# Designing an antibody against a Thermofilum FeoA-like protein

The target is a ferrous iron transporter FeoA-like domain-containing protein from Thermofilum, possibly a single domain of it. Its site spans strands, loops and helices, mixing charged side chains with hydrophobic patches.

Target sequence: MSKRTALAYVPPGSIVKVIDVSGGYGSIRRLYEMGIVPGSEVKVVFNSAGPTVLEKNGTRIAIGKGLAMKVIVEVLSHE

Starting antibody Fv: VH: QVQLQESGPGLVKPSQTLSLTCSFSGFSFSTEIISVGWIRQPSGKGLEWLAYIYSNGDVNYNPSLKSRLTISKDTSKNQVSLKITSVTAADTAVYFCARKESMTAAYWGQGTLVTVSS VL: DIQMTQSTSSLSASVGDRVTITCRASQRILNYLAWYQQKPGKAVKLLIYYASNLASGVPSRFSGSGSGTDYTLTISSLQQEDFATYFCQQYFGGMRTFGQGTKLEIK

Predicted starting complex, target first:
């Protein structure tokens, strides 16, 4: 019954909706500047031991694991 | 059914620490990432968020008050607590516990009045 | 910080009136704006989220509109139970901030 998880744990191929950002002020600001805001839908392209790579509107965005742990998402679909 | 209930001291003397507890039901920190937090309203004034705590232990504090605030959770008891140190008359307010639904505070308690007075 | 301003602190109206309450953000907030209703002695109620979406259980006479920095709550035909204080809240930035509130009173 997990409806929400950290972005860092989402398998590649998933489409997620950003629900919230739990980090401090600086982390939230950096994510928002990249267009990763609550309500955004993004696809997880890579999610390895290194950065998490997202795709939004045809554009790829790479974020570090520490920051990806602060992004709370709802998984909309897999594949 | 989501319910939240605030518990507080009613009266606190200046310079002391104000402690509040929110007991909730209808959801759990143990099963999903959620957040519960505190919003206050001084008499005749607007609402001011104070802090939120997430299931994973992450916290978000109002920066103007951060040095005086501590939020914590007890997952097994379905409780969230807030402490405000060094209180003054400016901390007199109704304190609300709320659960965030997505990005908004969709579920609120009824509030508990705390008065800071000698 | 993103400051939210409700320029009208109180507003008098009669049952049946169309009422608008406005809220201005200090910067663009991309419709990440909510409206709340507060009555004395009652839990605060979420009315509108994402600027225009009606929250569950909220009567259809409530609606939200606006974009950029300027947002409006409208009550299309005021009812007795709608006399309350209304707050806007932005949730785009790192801090979630509220407007000062607009008290809707019986004329």
């Amino acid at each position: 019954m997990s409806k929400r998880t950290a972005l860092a744990y989402v398998p590649p191929g998933s489409i997620v909706k950003v629900i919230d950002v739990s980090g401090g002020y600086g982390s939230i600001r950096r994510l928002y500047e990249m267009g990763i805001v609550p309500g955004s839908e993004v696809k997880v392209v890579f999610n390895s031991a290194g950065p998490t790579v997202l795709e939004k509107n045809g554009t790829r965005i790479a974020i570090g694991k520490g920051l990806a742990m602060k992004v709370i998402v709802e998984v909309l679909s897999h594949e | 059914q989501v319910q939240l209930q605030e518990s507080g001291p009613g009266l606190v003397k200046p310079s002391q620490t104000l402690s509040l507890t929110c007991s909730f039901s209808g959801f759990s920190f143990s099963t999903e990432i959620i957040s519960v937090g505190w919003i206050r309203q001084p008499s005749g004034k607007g609402l001011e968020w104070l802090a939120y705590i997430y299931s994973n232990g992450d916290v978000n504090y109002n920066p103007s008050l951060k040095s005086r605030l501590t939020i914590s959770k007890d997952t097994s008891k379905n409780q969230v607590s807030l402490k405000i140190t060094s209180v003054t008359a400016a901390d007199t307010a109704v304190y609300f516990c709320a659960r965030k639904e997505s990005m908004t505070a969709a579920y609120w308690g009824q509030g508990t009045l705390v008065t800071v007075s000698s | 910080d993103i400051q939210m301003t409700q320029s009208t602190s109180s507003l008098s109206a009669s049952v049946g009136d169309r009422v608008t309450i406005t809220c201005r953000a200090s910067q663009r907030i991309l419709n990440y704006l909510a409206w709340y209703q507060q009555k004395p002695g009652k839990a605060v109620k979420l009315l509108i989220y994402y600027a225009s979406n009606l929250a569950s259980g909220v009567p259809s006479r409530f609606s939200g509109s606006g974009s950029g920095t300027d947002y409006t709550l409208t009550i299309s035909s005021l009812q007795q139970e709608d006399f309350a204080t209304y707050f806007c809240q932005q949730y785009f930035g790192g801090m979630r901030t509220f407007g000062q509130g607009t008290k809707l009173e019986i004329k």

All structures and binding effects described here are computed predictions, not measurements. Antibody residues are marked HC (heavy chain) or LC (light chain), and unmarked residues belong to the target. Numbering is sequential along each chain.

At the start, HC K100, HC E101 and HC D58 form salt bridges with target D20, R4 and K70, respectively. HC I33 and HC Y54 both lie against I72, while HC M103 and LC Y32 meet the loop around P38. Each variant is made from, and compared with, the best design so far, called the working design.

## The surface around target D20

Is predicted binding tighter, looser or the same with HC K100R?

Result: Looser. The lysine in CDR-H3 pairs with target D20. Arginine keeps the positive charge but is longer and ends in a broader group, which may fit poorly in this setting. The complex cannot be modelled reliably, and lysine stays.

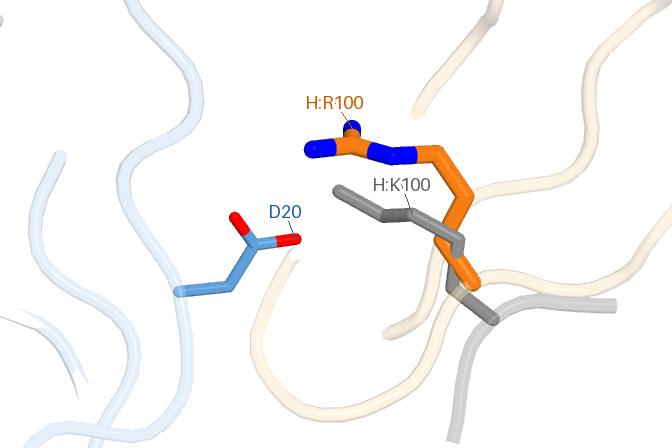
HC K100R near target D20, with the old side chain gray, the new one orange and the target blue. Only one of the repeated predictions is pictured each time, with dashes for its possible hydrogen bonds; the text follows the consensus of the predictions, so the two can differ.

Is complex formation predicted to be favoured or disfavoured by HC Y54W with HC M103G?

Result: Disfavoured. The CDR-H2 tyrosine hydrogen-bonds to D20 and covers D20, S22 and I72, while the CDR-H3 methionine rests on P38. The mutations enlarge one side chain and remove the other. No dependable binding arrangement emerges, and neither can be blamed alone. The pair is dropped.

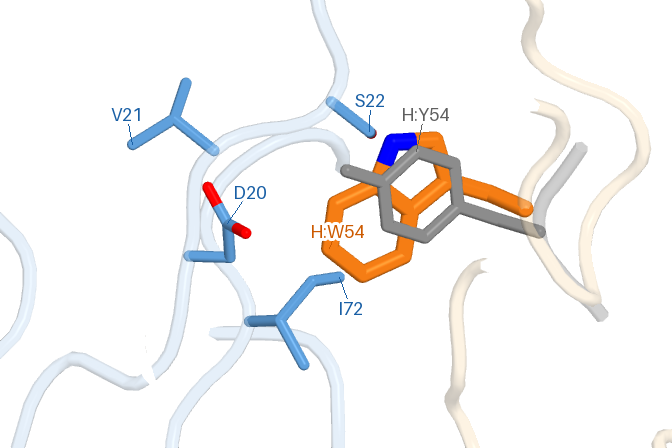
HC Y54W beside target D20, V21, S22 and I72.

Do HC I33L and HC Y54F make a better, worse or equivalent predicted binder?

Result: About equivalent. Leucine in CDR-H1 touches R4, T5 and I72, as isoleucine does. Phenylalanine keeps the ring packing but loses the hydrogen bond to D20, suggesting that the ring matters more than its hydroxyl. The working design is unchanged.

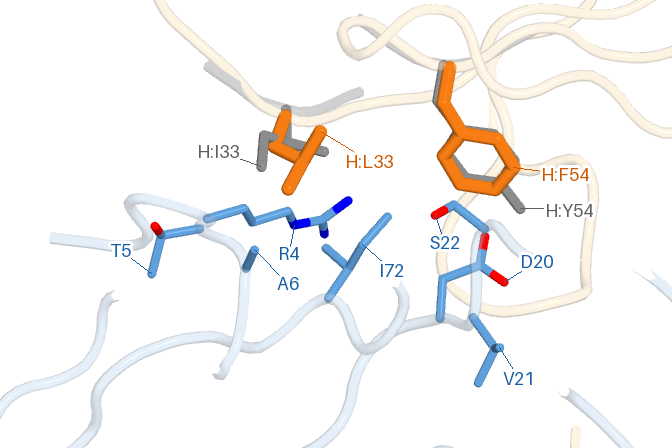
HC I33L and HC Y54F with target residues including R4, T5, D20, S22 and I72.

What is the verdict on LC R96H: tighter, looser or the same?

Result: Looser, by prediction. This CDR-L3 arginine has no stable target contact, and the histidine variant cannot be placed with confidence, so the contacts offer no explanation. Arginine remains.

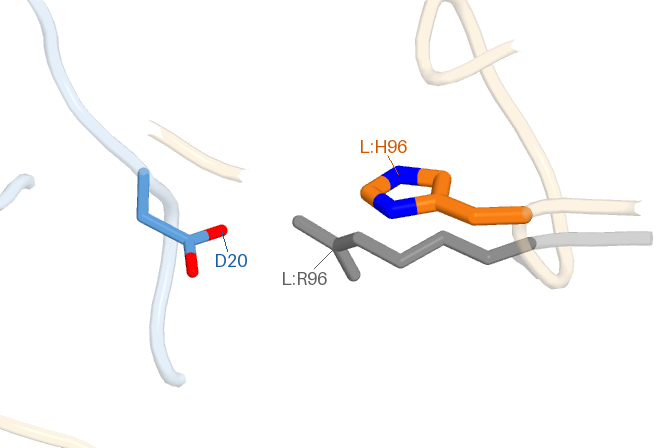
LC R96H shown with target D20.

## The packing surfaces and neighbouring loops

Do HC Y54W and LC G93L favour or disfavour the modelled complex?

Result: Favoured. Tryptophan covers D20, S22 and I72 with a larger ring system, without tyrosine's hydrogen bond. In CDR-L3, glycine only grazes target I28 and Y32, whereas leucine packs against that helical tyrosine. LC Y32 loses its contact with V37. Extra buried surface may explain the gain, though the two contributions cannot be separated. Both mutations enter the working design.

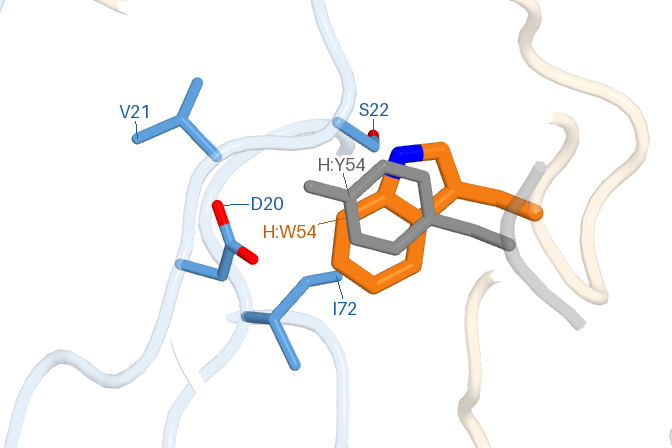
HC Y54W against target D20, V21, S22 and I72.

How does HC I33V rate: better, worse or equivalent?

Result: A better predicted binder. Valine keeps the contacts with R4 and I72 and gives up the one with T5. It is branched like isoleucine but one carbon smaller, so it may sit more easily against the strands. It is carried forward.

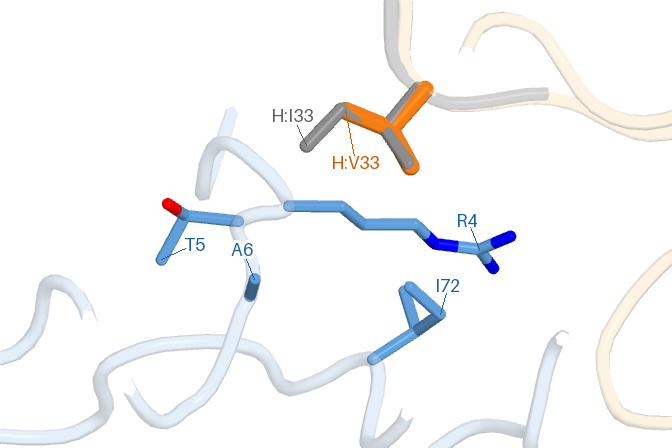
HC I33V beside target R4, T5, A6 and I72.

In this working design, does HC K100R tighten binding, loosen it or leave it the same?

Result: Much looser in the prediction. Both lysine and arginine form the salt bridge with D20, so the contacts do not account for the large loss. Lysine is retained.

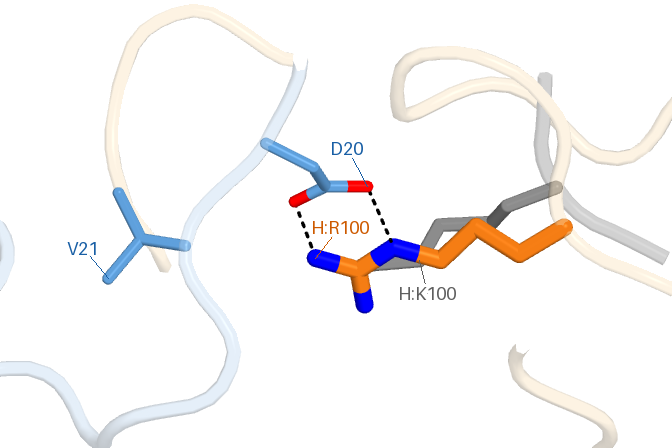
HC K100R near target D20 and V21.

Is complex formation favoured or disfavoured by HC V59W with HC S102T?

Result: Strongly disfavoured, as computed. The CDR-H2 valine makes no lasting target contact, and the CDR-H3 serine only brushes R4 and I19. Added bulk could disturb either loop, but without a trustworthy model of the complex the cause is uncertain. Neither mutation is kept.

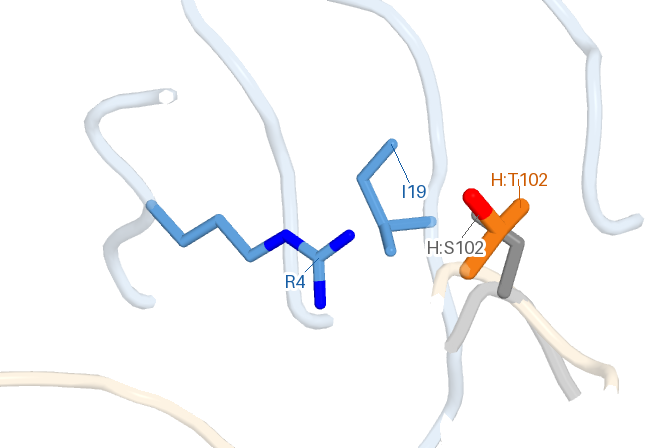
HC S102T beside target R4 and I19.

## The CDR-H2 rim and the CDR3 loops

Does HC N56F give a better, worse or equivalent predicted binder?

Result: Worse. The CDR-H2 asparagine skims S22 and M69. Phenylalanine presses against S22 and I72, but HC D58 loses its own packing on S22. The ring may crowd a useful neighbour, and it is not adopted.

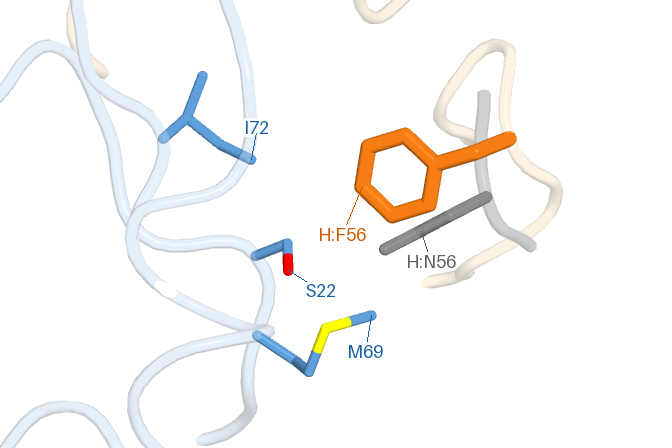
HC N56F near target S22, M69 and I72.

Is binding expected to be tighter, looser or the same with HC N56S?

Result: About the same. Serine has no persistent target contact, and the backbone hydrogen bond from HC M103 to D20 disappears. This rim position seems to tolerate a small polar residue better than a large ring. Asparagine stays.

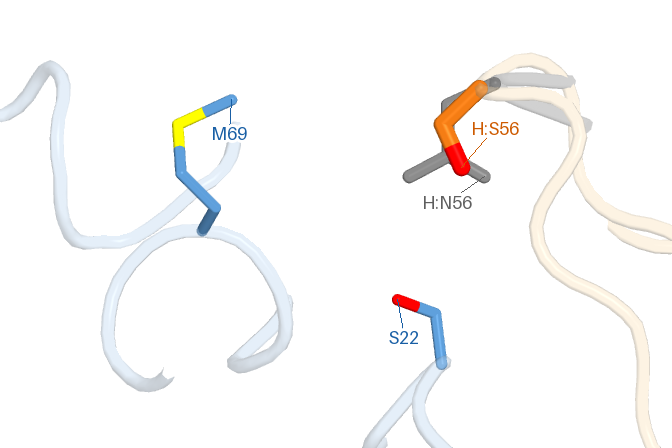
HC N56S near target S22 and M69.

Do HC K100R and HC E101D together favour or disfavour the complex?

Result: Disfavoured in the model. Arginine keeps the D20 salt bridge and adds a hydrogen bond to the V21 backbone. Aspartate pairs with R4, as glutamate does. Its shorter reach might strain CDR-H3, but the contacts alone do not explain the loss. Both mutations are set aside.

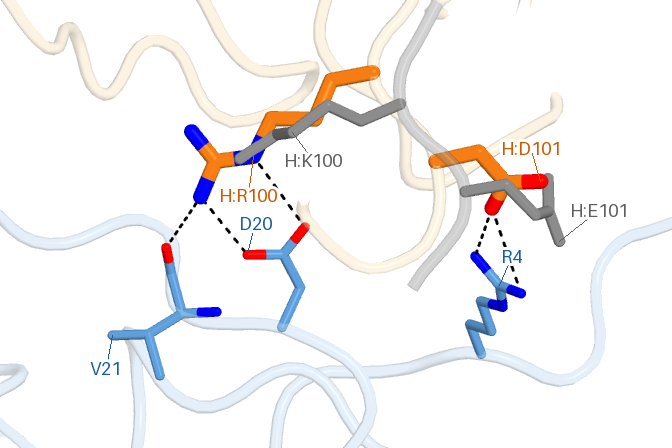
HC K100R and HC E101D with target R4, D20 and V21.

Is the LC L93V variant a better, worse or equivalent binder?

Result: Predicted to be far worse. Valine still touches target Y32, and LC R96 gains a salt bridge with D20. However, hydrogen bonds are lost between HC N60 and the S22 backbone and between the HC M103 backbone and D20. The shorter side chain may shift how the whole antibody sits. Leucine remains.

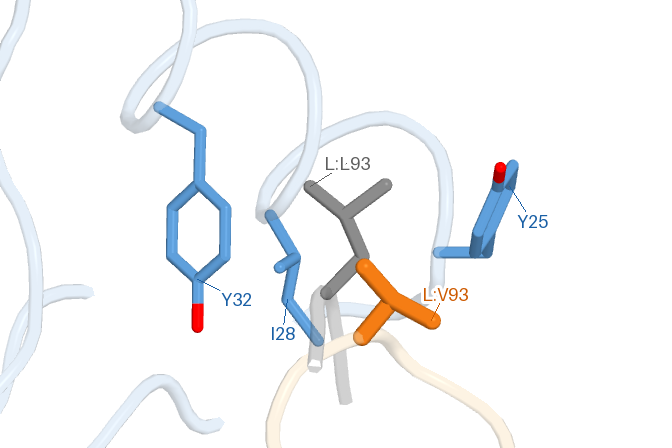
LC L93V beside target Y25, I28 and Y32.

Does HC S102F make modelled binding tighter, looser or the same?

Result: Looser. Serine's glancing contacts with R4 and I19 give way to packing on I19. A rigid, nonpolar ring may be a poor match for a spot bordered by charged residues. Serine is kept.

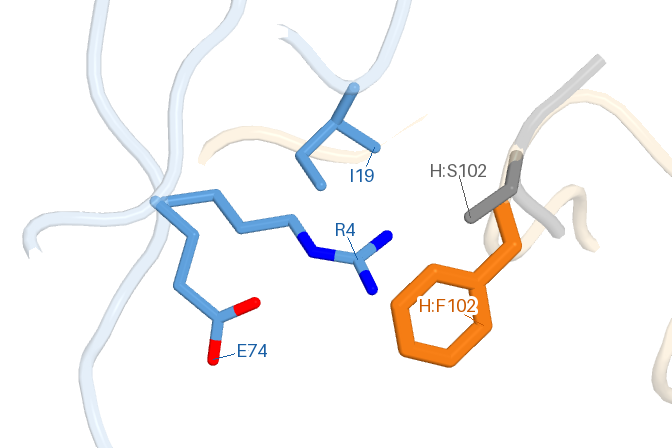
HC S102F near target R4, I19 and E74.

## CDR-H2 and the charged contacts

Is complex formation predicted to be favoured or disfavoured by HC W54N?

Result: Strongly disfavoured. Tryptophan spans D20, S22 and I72, and with the small, polar asparagine the antibody finds no convincing placement. The position probably needs a broad aromatic surface, and tryptophan stays.

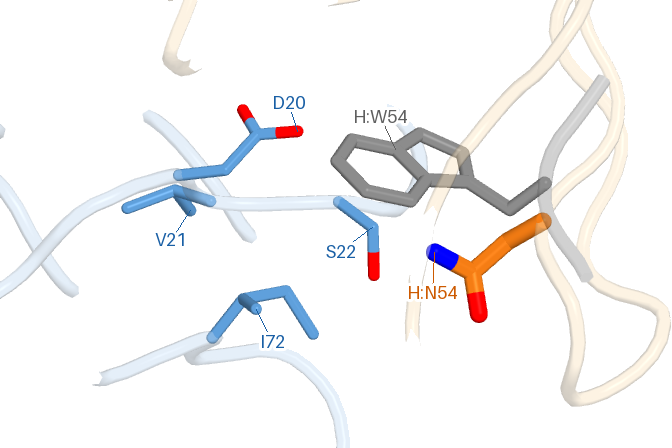
HC W54N beside target D20, V21, S22 and I72.

Does HC Y61M yield a better, worse or equivalent binder?

Result: Better, by prediction. Neither tyrosine nor methionine at this CDR-H2 position contacts the target consistently, so any effect is presumably indirect. Methionine joins the working design.

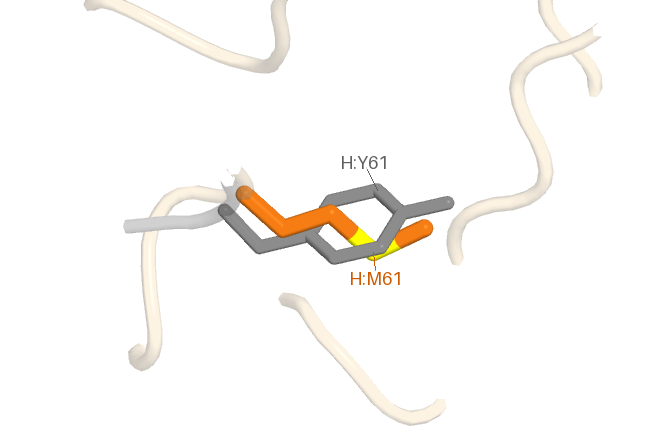
HC Y61M, with no target residue near enough to be drawn.

What is the computed verdict on HC D58N with HC S102H: tighter, looser or the same?

Result: Looser. Asparagine preserves the hydrogen bond and packing with S22 but, being neutral, loses the salt bridge to K70. HC S102 now hydrogen-bonds to R4 in the working design, and histidine gives up that contact. Either loss could matter, and the pair is dropped.

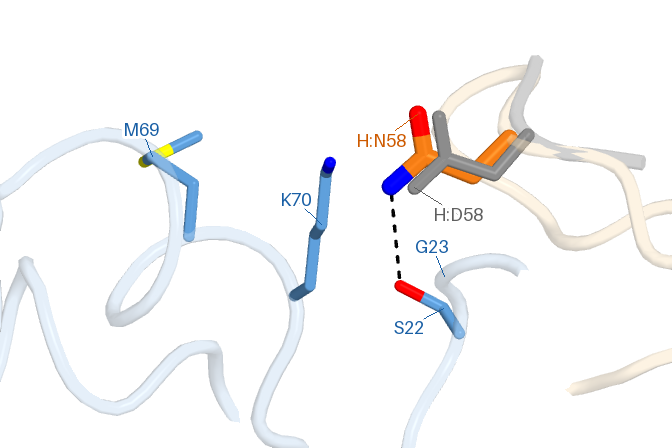
HC D58N near target S22, G23, M69 and K70.

Do HC K100E and LC L30I favour or disfavour the predicted complex?

Result: Strongly disfavoured. Glutamate replaces the positive partner of D20 with a like charge, while the CDR-L1 leucine has no regular target contact to lose. Repulsion is a plausible cause, but the mutations come together and the modelled arrangement is unreliable. Neither is kept.

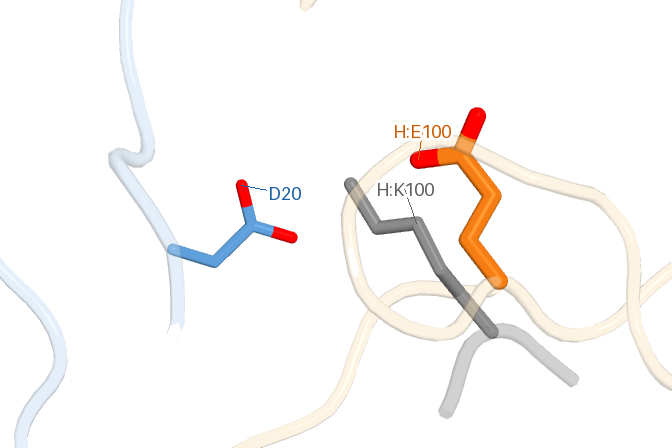
HC K100E near target D20.

Do HC K100R and HC S102R make a better, worse or equivalent binder?

Result: A better predicted binder. HC R100 keeps the D20 salt bridge and adds a hydrogen bond to the V21 backbone. HC R102 trades serine's hydrogen bond to R4 for packing on I19, despite bringing its positive charge close to R4. Its flexible chain may suit I19 better than a ring does. The V21 bond also appears in an earlier losing variant, so the gain seems to depend on the combination or its surroundings. Both mutations are kept.

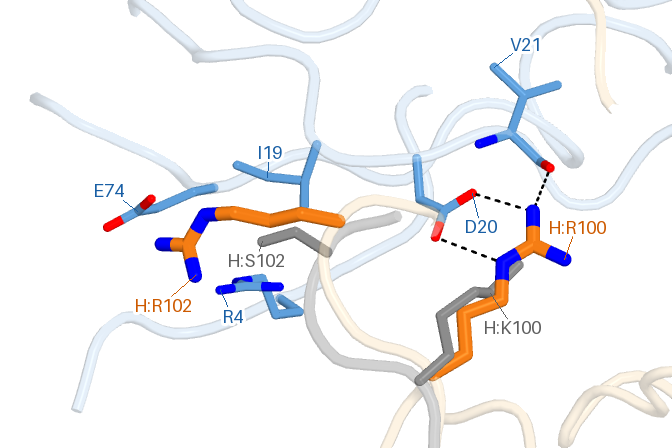
HC K100R and HC S102R with target R4, I19, D20, V21 and E74.

## The interface as a whole

The best design carries HC I33V, HC Y54W, HC Y61M, HC K100R, HC S102R and LC G93L. It is predicted to bind far better than the starting antibody, and its interface is modelled with confidence.

Final sequence: VH: QVQLQESGPGLVKPSQTLSLTCSFSGFSFSTEVISVGWIRQPSGKGLEWLAYIWSNGDVNMNPSLKSRLTISKDTSKNQVSLKITSVTAADTAVYFCARRERMTAAYWGQGTLVTVSS VL: DIQMTQSTSSLSASVGDRVTITCRASQRILNYLAWYQQKPGKAVKLLIYYASNLASGVPSRFSGSGSGTDYTLTISSLQQEDFATYFCQQYFLGMRTFGQGTKLEIK

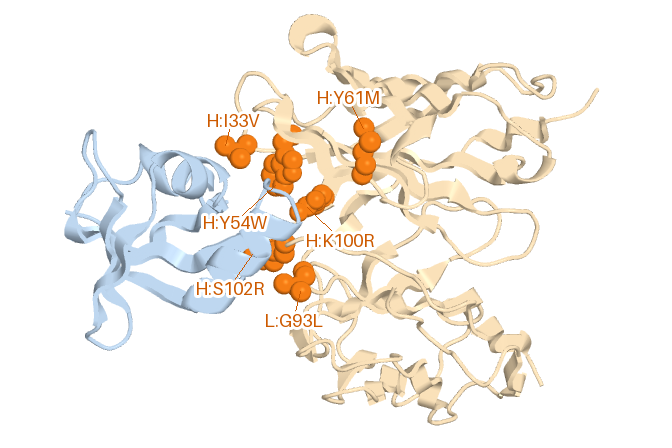
The whole final complex, with the target pale blue, the antibody pale orange and side chains that differ from the start as orange spheres.

What does this target want from a binder?

The predictions favour complementary charges: a positive residue at HC 100 for target D20, glutamate at HC 101 for R4, and aspartate at HC 58 for K70. Arginine at HC 100 comes out ahead only in the variant that also has arginine at HC 102. Hydrogen bonds from HC N60 to the S22 and G23 backbone, and from the HC M103 backbone to D20, complete the polar network.

For packing, they favour an aromatic ring at HC 54 over D20, S22 and I72, and a compact valine at HC 33 against R4 and I72. Leucine at LC 93 reaches target Y25, I28 and Y32, with LC Y32 and LC F92 also meeting that last tyrosine. Away from the contacts, methionine is preferred to tyrosine at HC 61.

The predictions argue against a small polar residue at HC 54, a shorter branched one at LC 93, phenylalanine at HC 56 or HC 102, histidine at LC 96 and, probably, a negative charge facing D20.